Editing a helical minibinder against LptE

The target is LptE from Alphaproteobacteria, a lipoprotein that helps assemble lipopolysaccharide in the bacterial outer membrane. The binding site spreads across the face of a beta sheet and takes in an adjoining loop and a neighboring helix.

Target sequence: MRLAPVFALAAALLTAACGFQPLYQGGADGAVRGGIAGVEVGPIADRLGQEMRNRLIERMGSGEGSDYRLDVVLNTETEGFGIRSDAAATQEQMILTAAIRLTPIGTDTPVIEDTLRARTSYDLVLSDYATVAEREDAARRLAFELAERIHRRLALYFNQKDKEKTGQ

Starting binder sequence: DELEKSKLVEELTDELFDIQREIQKSIVKIARELVEKNGDSEESEEIIQTAIHQFKQTTIITHVLIDTLEELIMED

In silico complex, binder last:
Amino acid sequence: MRLAPVFALAAALLTAACGFQPLYQGGADGAVRGGIAGVEVGPIADRLGQEMRNRLIERMGSGEGSDYRLDVVLNTETEGFGIRSDAAATQEQMILTAAIRLTPIGTDTPVIEDTLRARTSYDLVLSDYATVAEREDAARRLAFELAERIHRRLALYFNQKDKEKTGQ
Amino acid sequence: DELEKSKLVEELTDELFDIQREIQKSIVKIARELVEKNGDSEESEEIIQTAIHQFKQTTIITHVLIDTLEELIMED
């Protein structure tokens, strides 16, 4: 069997995945990038908040003329499930909630005010160190998932704002 | 309306996460009831391992469904 067709198919799948991101293919891409570049991400509490903030800044860039302030408040909850008994949980769910506000600089009325939530589960193992690592990994995954959803929410806001200005 | 589509995706995501939790609660409840009836046995261990597997699969399937819904709604 020739390997060239397999490489061509694999390359096509990779480019298709990049090309099918719906938000990144819009004709208002420059207006969206311009709007997002004007957003300053405020401090987010705790280590997890700093990790989310870094991911948001990576996605959005540091704006030179800050037009908006994005504030995010995180809340982490866990719930244990004992499949063998109530006395010892074997599975745990983590819920990360992000309350977000996008406020134009110089005002106190947000143009976006939403609550976003993500949930995952994982095994609870006998080792305390492994359990801590599982929880930290889960929290990071949820924070990055929410950061992507926050970015998408902002991009849609600026796209809609651009359409209203252009009468489209 | 792209804003309305985004809000719909977020609402459905929240609903799917709620459904995930309810399914997983039911898996645990059913497994415990079956184990109680069978006592400490090899059948009970098989029930527990199946429930753990189904619990994990529910999380995976939920995330796949959320991703699929987002693609379908946002592309339309």
């Amino acid at each position: 069997m020739r390997l060239a067709p397999v490489f061509a198919l694999a390359a096509a799948l990779l480019t298709a995945a990049c090309g099918f991101q719906p938000l990144y293919q819009g004709g208002a891409d420059g207006a969206v990038r311009g709007g997002i570049a004007g957003v300053e991400v405020g401090p987010i509490a705790d280590r997890l908040g700093q990790e989310m903030r870094n991911r948001l800044i990576e996605r959005m860039g540091s704006g030179e003329g800050s037009d908006y302030r994005l504030d995010v408040v995180l809340n982490t909850e866990t719930e244990g499930f004992g499949i063998r008994s109530d006395a010892a949980a074997t599975q745990e769910q983590m819920i990360l909630t992000a309350a977000i506000r996008l406020t134009p600089i110089g005002t106190d009325t947000p143009v976006i005010e939403d609550t976003l939530r993500a949930r995952t589960s994982y095994d609870l193992v006998l080792s305390d160190y492994a359990t801590v690592a599982e929880r930290e990994d889960a929290a990071r995954r949820l924070a990055f998932e929410l950061a992507e959803r926050i970015h998408r929410r902002l991009a849609l806001y600026f796209n809609q704002k651009d359409k209203e200005k252009t009468g489209q | 309306d792209e804003l309305e589509k985004s809000k719909l995706v977020e609402e459905l995501t929240d609903e799917l996460f709620d459904i995930q939790r309810e399914i997983q609660k039911s898996i645990v409840k059913i497994a415990r009831e079956l184990v109680e009836k069978n006592g400490d046995s090899e059948e009970s261990e098989e029930i527990i391992q199946t429930a753990i597997h189904q619990f994990k699969q529910t999380t995976i399937i939920t995330h796949v469904l959320i991703d699929t819904l987002e693609e379908l709604i946002m592309e339309d």

The binder has 76 residues and meets the target with two helices. At one end of the site, its V28, I52 and F55 cover a nonpolar patch formed by target F81 and I83. In the middle, binder F17 lies along the target strand from R117 to R119. At the other end, binder E10 and E70 form salt bridges with R149 and R152 on the target helix.

Each trial edits the best design so far, called the reference, and is compared with it. All structures and binding changes are computed by a model, not measured.

Trial 1 applies E10R/F17L to the starting design, and predicted affinity is lower. The model cannot place the variant reliably, so only the old contacts offer clues. Arginine at position 10 would face target R149 with a like charge where glutamate forms a salt bridge, and leucine offers the target strand less surface than the F17 ring. Either edit could be responsible.

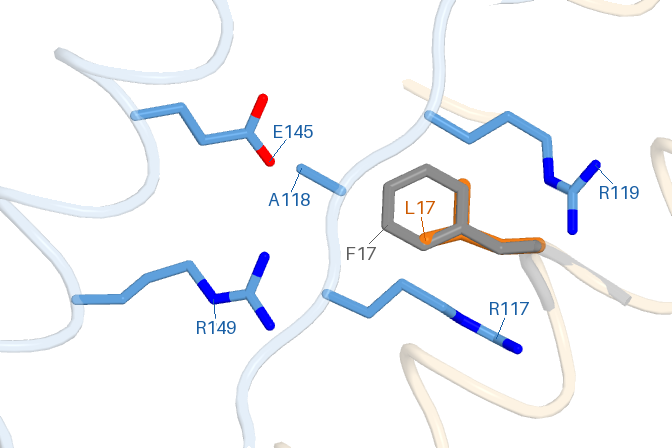
F17L beside target R117, A118 and R119, with the variant laid onto the reference pose, the old side chain in gray, the new one in orange and target residues in blue. Each close-up shows one of several predicted models, with close polar atoms joined by dashes; the text counts only contacts that most of the models share.

In trial 2, A51E/F55Y has a strongly negative predicted effect, and its binding position is uncertain. In the reference, A51 grazes target I83, while F55 sits against target F81, I83, Q91 and S121. The edits would bring a charge and a hydroxyl to a largely nonpolar patch, where stripping water from them may cost more than new contacts repay.

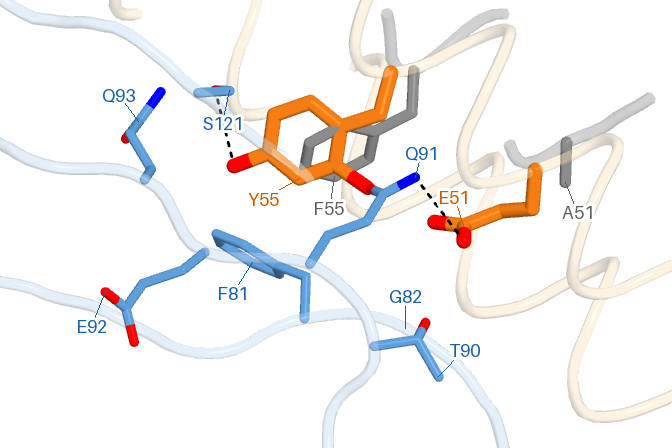
A51E and F55Y, with target residues including F81, T90, Q91 and S121.

Trial 3 combines F17L/Q20K/E70Y/M74L and scores far below the reference. No dependable complex emerges. The edits remove the F17 ring and the E70 salt bridge to target R152, reshape the side chain touching target L156, and put a positive lysine near target R119. Any of these might contribute.

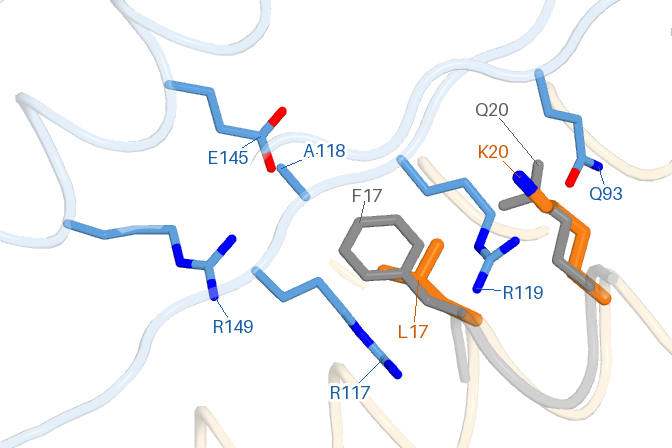
F17L and Q20K near target Q93, R117 and R119, with the variant superimposed on the reference pose.

With Q49N/I52A in trial 4, predicted affinity is about the same. Binder Q49 only brushes target R84, and asparagine makes no lasting contact. Alanine at 52 reduces the packing against target I83 to a light touch. Binder F55 also loses I83, and K56 loses its salt bridge to target D123, but binder I48 now reaches I83, which may compensate. The edits are not kept.

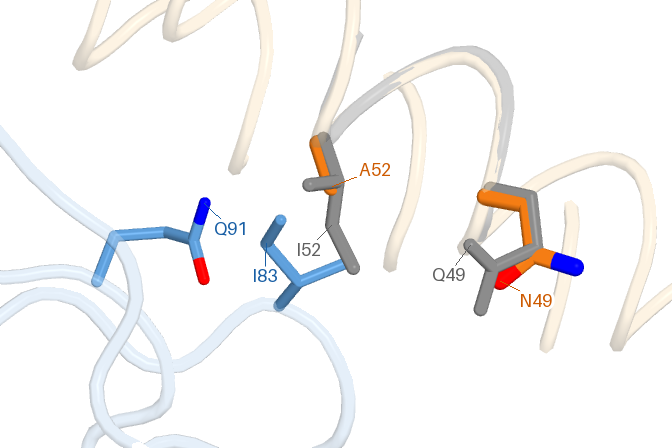
Q49N and I52A with target I83 and Q91, the old binder laid onto the new pose.

Trial 5 introduces F17V/R32M/F55H/E75Y, and predicted affinity is much lower. The variant has no clear placement, but three of the replaced residues have substantial contacts to lose. Valine shrinks position 17, histidine makes position 55 smaller and more polar, and methionine cannot reproduce the R32 side chain's bonds to target D86 and the G82 backbone. Binder E75 has no regular partner to begin with.

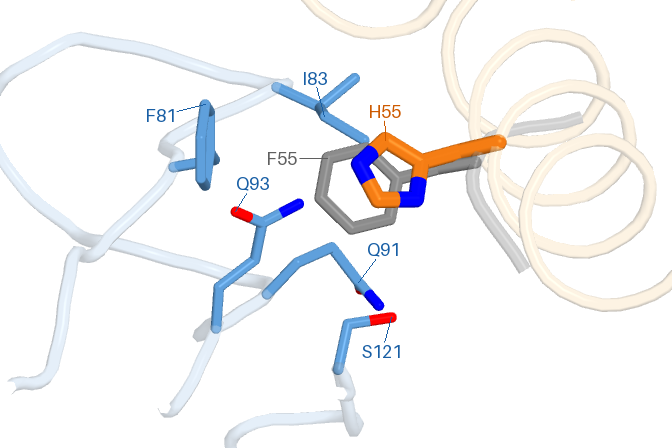
F55H among target F81, I83, Q91 and S121, with the variant placed on the reference pose.

For E2G/F55Y in trial 6, the predicted effect is negative, again without a trustworthy pose. Binder E2 only skims target L156, N159 and K163, so the tyrosine is the likelier cause: its hydroxyl may not fit where phenylalanine does. Glycine can destabilize a helix, however, so the attribution stays tentative.

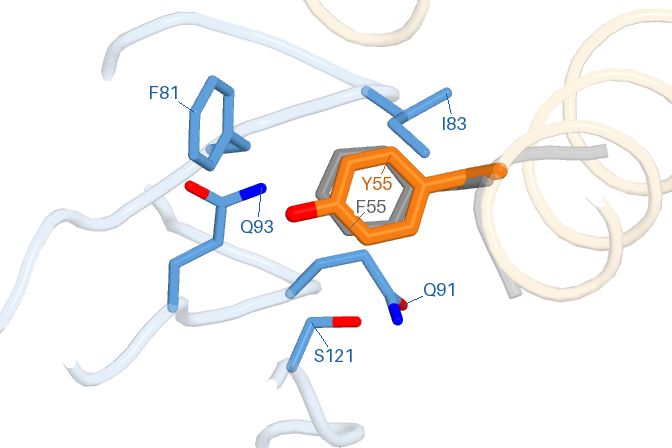
F55Y among target F81, I83, Q91 and S121, with the variant overlaid on the reference pose.

Trial 7, Q24N/F55I, scores below the reference. Its contacts cannot be read with confidence. Asparagine is one carbon shorter than glutamine and may fall short of the hydrogen bond to target Q93. Isoleucine keeps position 55 nonpolar, but a branched side chain may match the surface around target F81 less well than a flat ring.

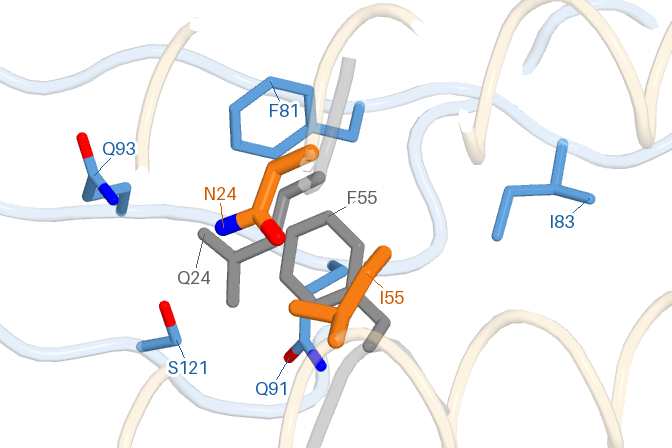
Q24N and F55I, with target F81, I83, Q91 and Q93.

In trial 8, F17L/V28I/F55I/T59N gives lower predicted affinity, and the model settles on no convincing arrangement. Both interface phenylalanines become aliphatic, position 28 grows beside target F81 and I83, and the threonine that hydrogen bonds to target S121 is replaced. Three of these edits preserve nonpolar character, which hints that shape matters too. The starting design is still the reference.

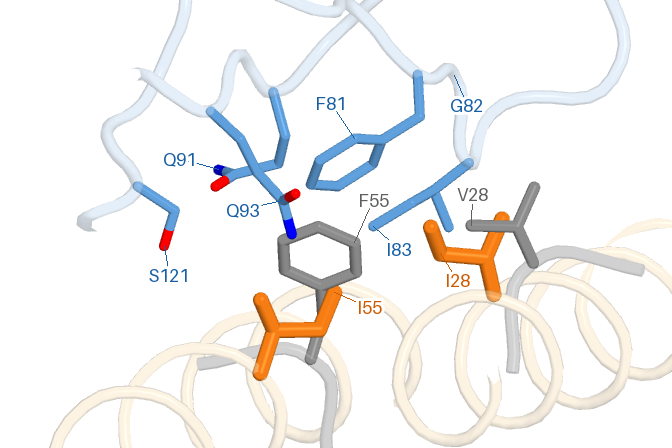
V28I and F55I, with target residues including F81, G82, I83 and Q91.

Trial 9 makes L3E/E70P, and predicted affinity is higher. Position 3 exchanges a glancing contact with target R153 for equally light ones with L156 and Q160. Proline at 70 rests against target R152 in place of the salt bridge, and binder M74 loses its packing with target L156. These contacts do not explain the gain, particularly as proline usually disturbs a helix. Both edits pass into the new reference.

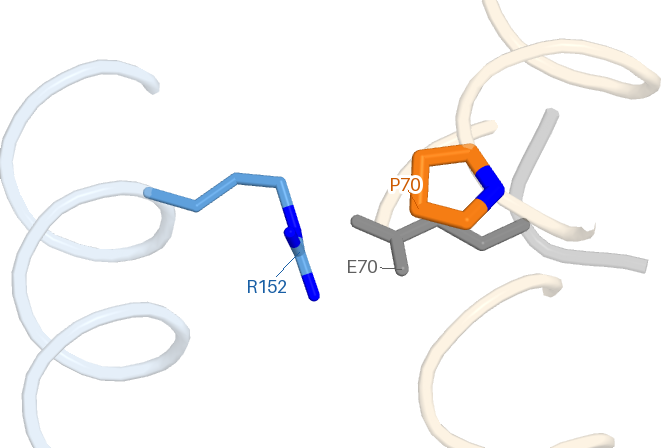
E70P beside target R152.

The predicted effect of E2L/R21H in trial 10 is positive. Leucine at 2 makes a nonpolar contact with target L156, which glutamate scarcely reaches. Binder R21 forms a salt bridge with target E79 but also lies close to the positive target R119. Histidine, mostly uncharged, hydrogen bonds to E79 and still leans on R119, so it plausibly keeps both partners while easing repulsion. The contributions cannot be separated, and both edits are carried forward.

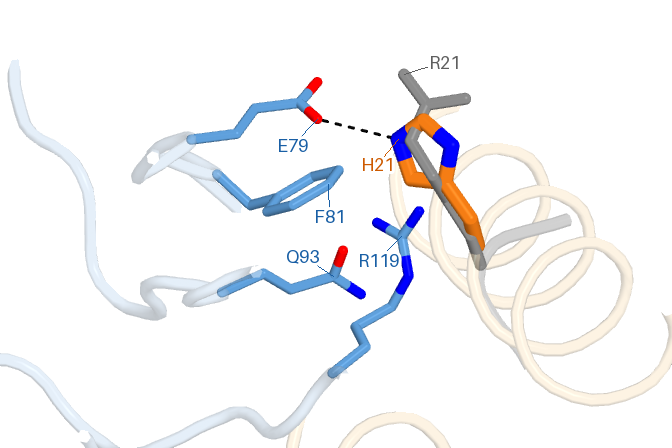
R21H with target E79, F81, Q93 and R119.

Trial 11 applies E10Q/E45A/F55M/P70Y and scores far below the reference. The binder shifts on the target. Glutamine at 10 gives up the salt bridge to target R149 for a hydrogen bond to D114, alanine at 45 loses the bridge to target R84, and binder R32 parts from target S85 and D86. Methionine at 55 retains target F81 and Q91 but not I83 or S121. New packing, including binder Y70 against target L156 and binder V35 against the target loop, apparently cannot offset these losses.

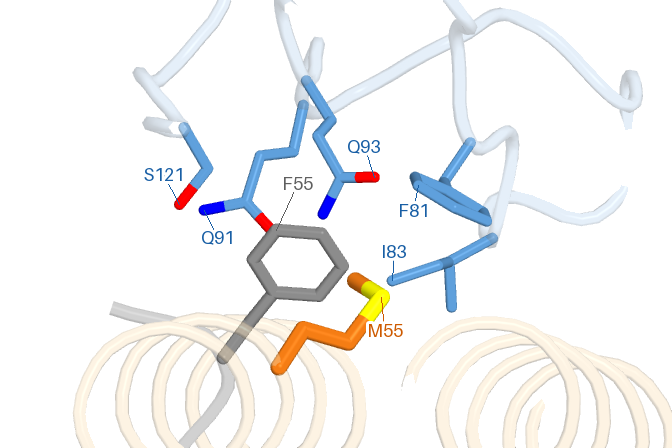
F55M with target F81, I83, Q91 and S121.

In trial 12, E10W alone gives lower predicted affinity. Tryptophan lies against target D114 and R153, but the salt bridge to R149 disappears, as does the packing of binder L2 against target L156. This single edit suggests that, beside the arginines of the target helix, a negative charge is worth more than a large surface. That reading also fits the variants containing E10R and E10Q.

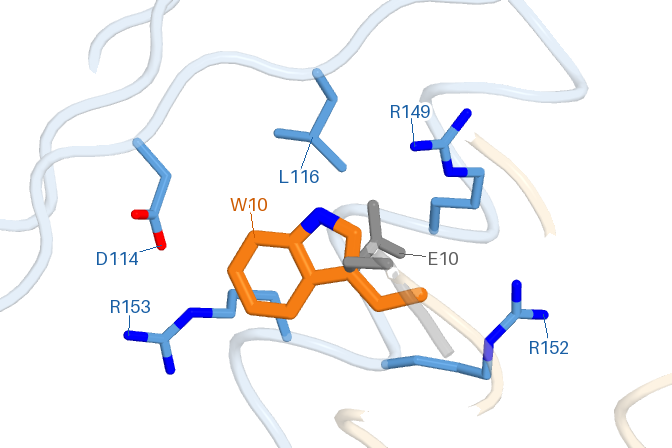
E10W with target D114, L116, R149, R152 and R153.

Trial 13 makes the single edit F17Y, which scores above the reference. The ring keeps its place along target R117, A118 and R119, and the added hydroxyl hydrogen bonds to target E145. Binder E10 also gains a salt bridge to target R152. Tyrosine probably suits this position because it preserves the aromatic packing that leucine and valine would lose, while its polar tip finds a partner. Y17 joins the reference.

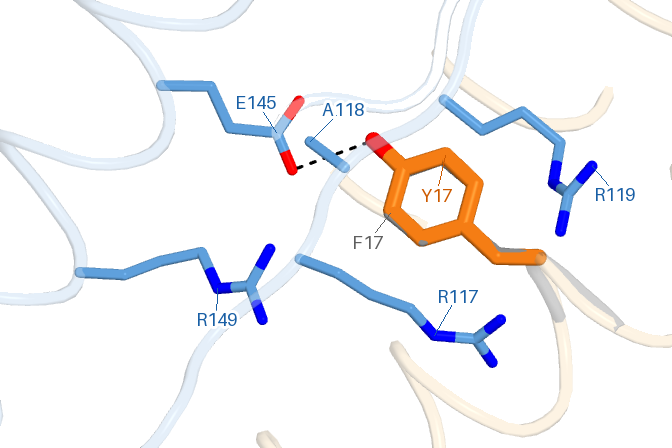
F17Y with target R117, A118, R119 and E145, the old binder laid onto the new pose.

With I48E in trial 14, the predicted effect is roughly neutral. Glutamate maintains the packing against target R84, adds a salt bridge to it and reaches target I83, as do binder A31 and V35. Meanwhile, binder R32 loses packing with target S85 and D86, and binder D14 switches its salt bridge from target R117 to R149. Gains and losses appear to cancel, so the reference is unchanged.

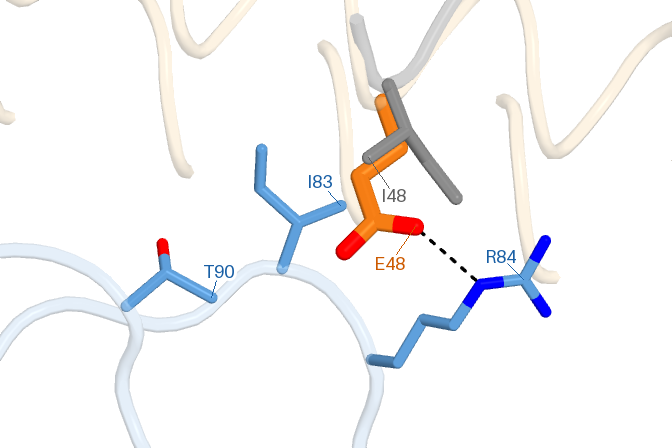
I48E beside target I83, R84 and T90.

Trial 15 combines K7I/E36A/I48E/H63Q, and predicted affinity is higher. Glutamine at 63 hydrogen bonds to target E145, replacing the histidine's bond to the R119 backbone. Isoleucine at 7 makes a new, faint contact with target L156, while position 36 stays out of the interface. Binder E48 again pairs with target R84, A31 reaches I83, and D14 switches partners as before. Binder E3 gains packing with target K163, whereas L2 and K25 lose theirs with target L156 and F81. Since I48E alone is neutral, the gain probably depends on the other edits or on the combination. All four are kept.

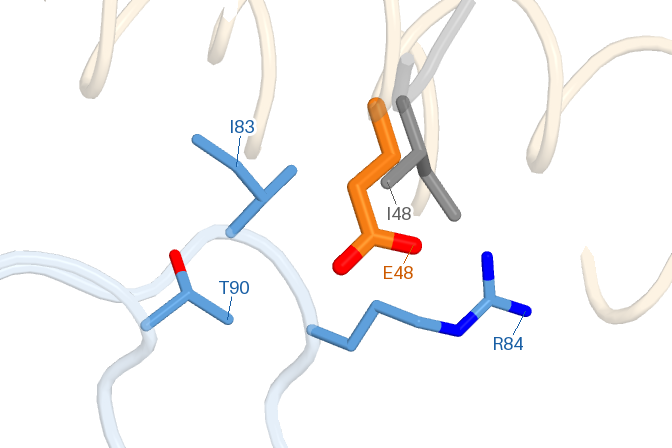
I48E in the combined variant, with target I83, R84 and T90.

The best design overall carries E2L/L3E/K7I/F17Y/R21H/E36A/I48E/H63Q/E70P. Its predicted affinity is far higher than that of the starting design, and its interface is modelled with confidence.

Final binder sequence: DLEEKSILVEELTDELYDIQHEIQKSIVKIARELVAKNGDSEESEEIEQTAIHQFKQTTIITQVLIDTLPELIMED

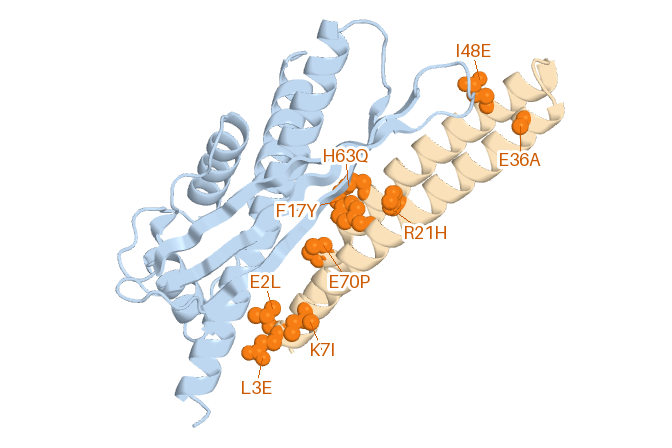
The whole final complex, with the target in pale blue, the binder in pale orange and side chains that differ from the start as orange spheres.

Against this target, the predictions favor two aromatic anchors supported by acidic side chains. The clearest evidence, from single edits, is for tyrosine at binder position 17, lying on the strand and bonding to target E145, and for glutamate at 10, pairing with target R149 and R152. The other anchor is phenylalanine at 55, against target F81 and Q91. Every variant replacing it scores lower, although none changes it alone. In the best model, binder V28, A31, V35 and A51 surround target I83 with small nonpolar groups, while binder D14, D18, D40 and E48 meet target arginines. Binder Q24, T59 and Q63 supply hydrogen bonds, and H21 offers target R119 a largely neutral neighbor.

The predictions argue against removing the negative charge at 10 and, less directly, against aliphatic replacements for either ring, added polarity at 51 and 55, and positive charges near the target's arginines. They also suggest that a new salt bridge need not help on its own, so each edit is best judged by what happens across the whole interface.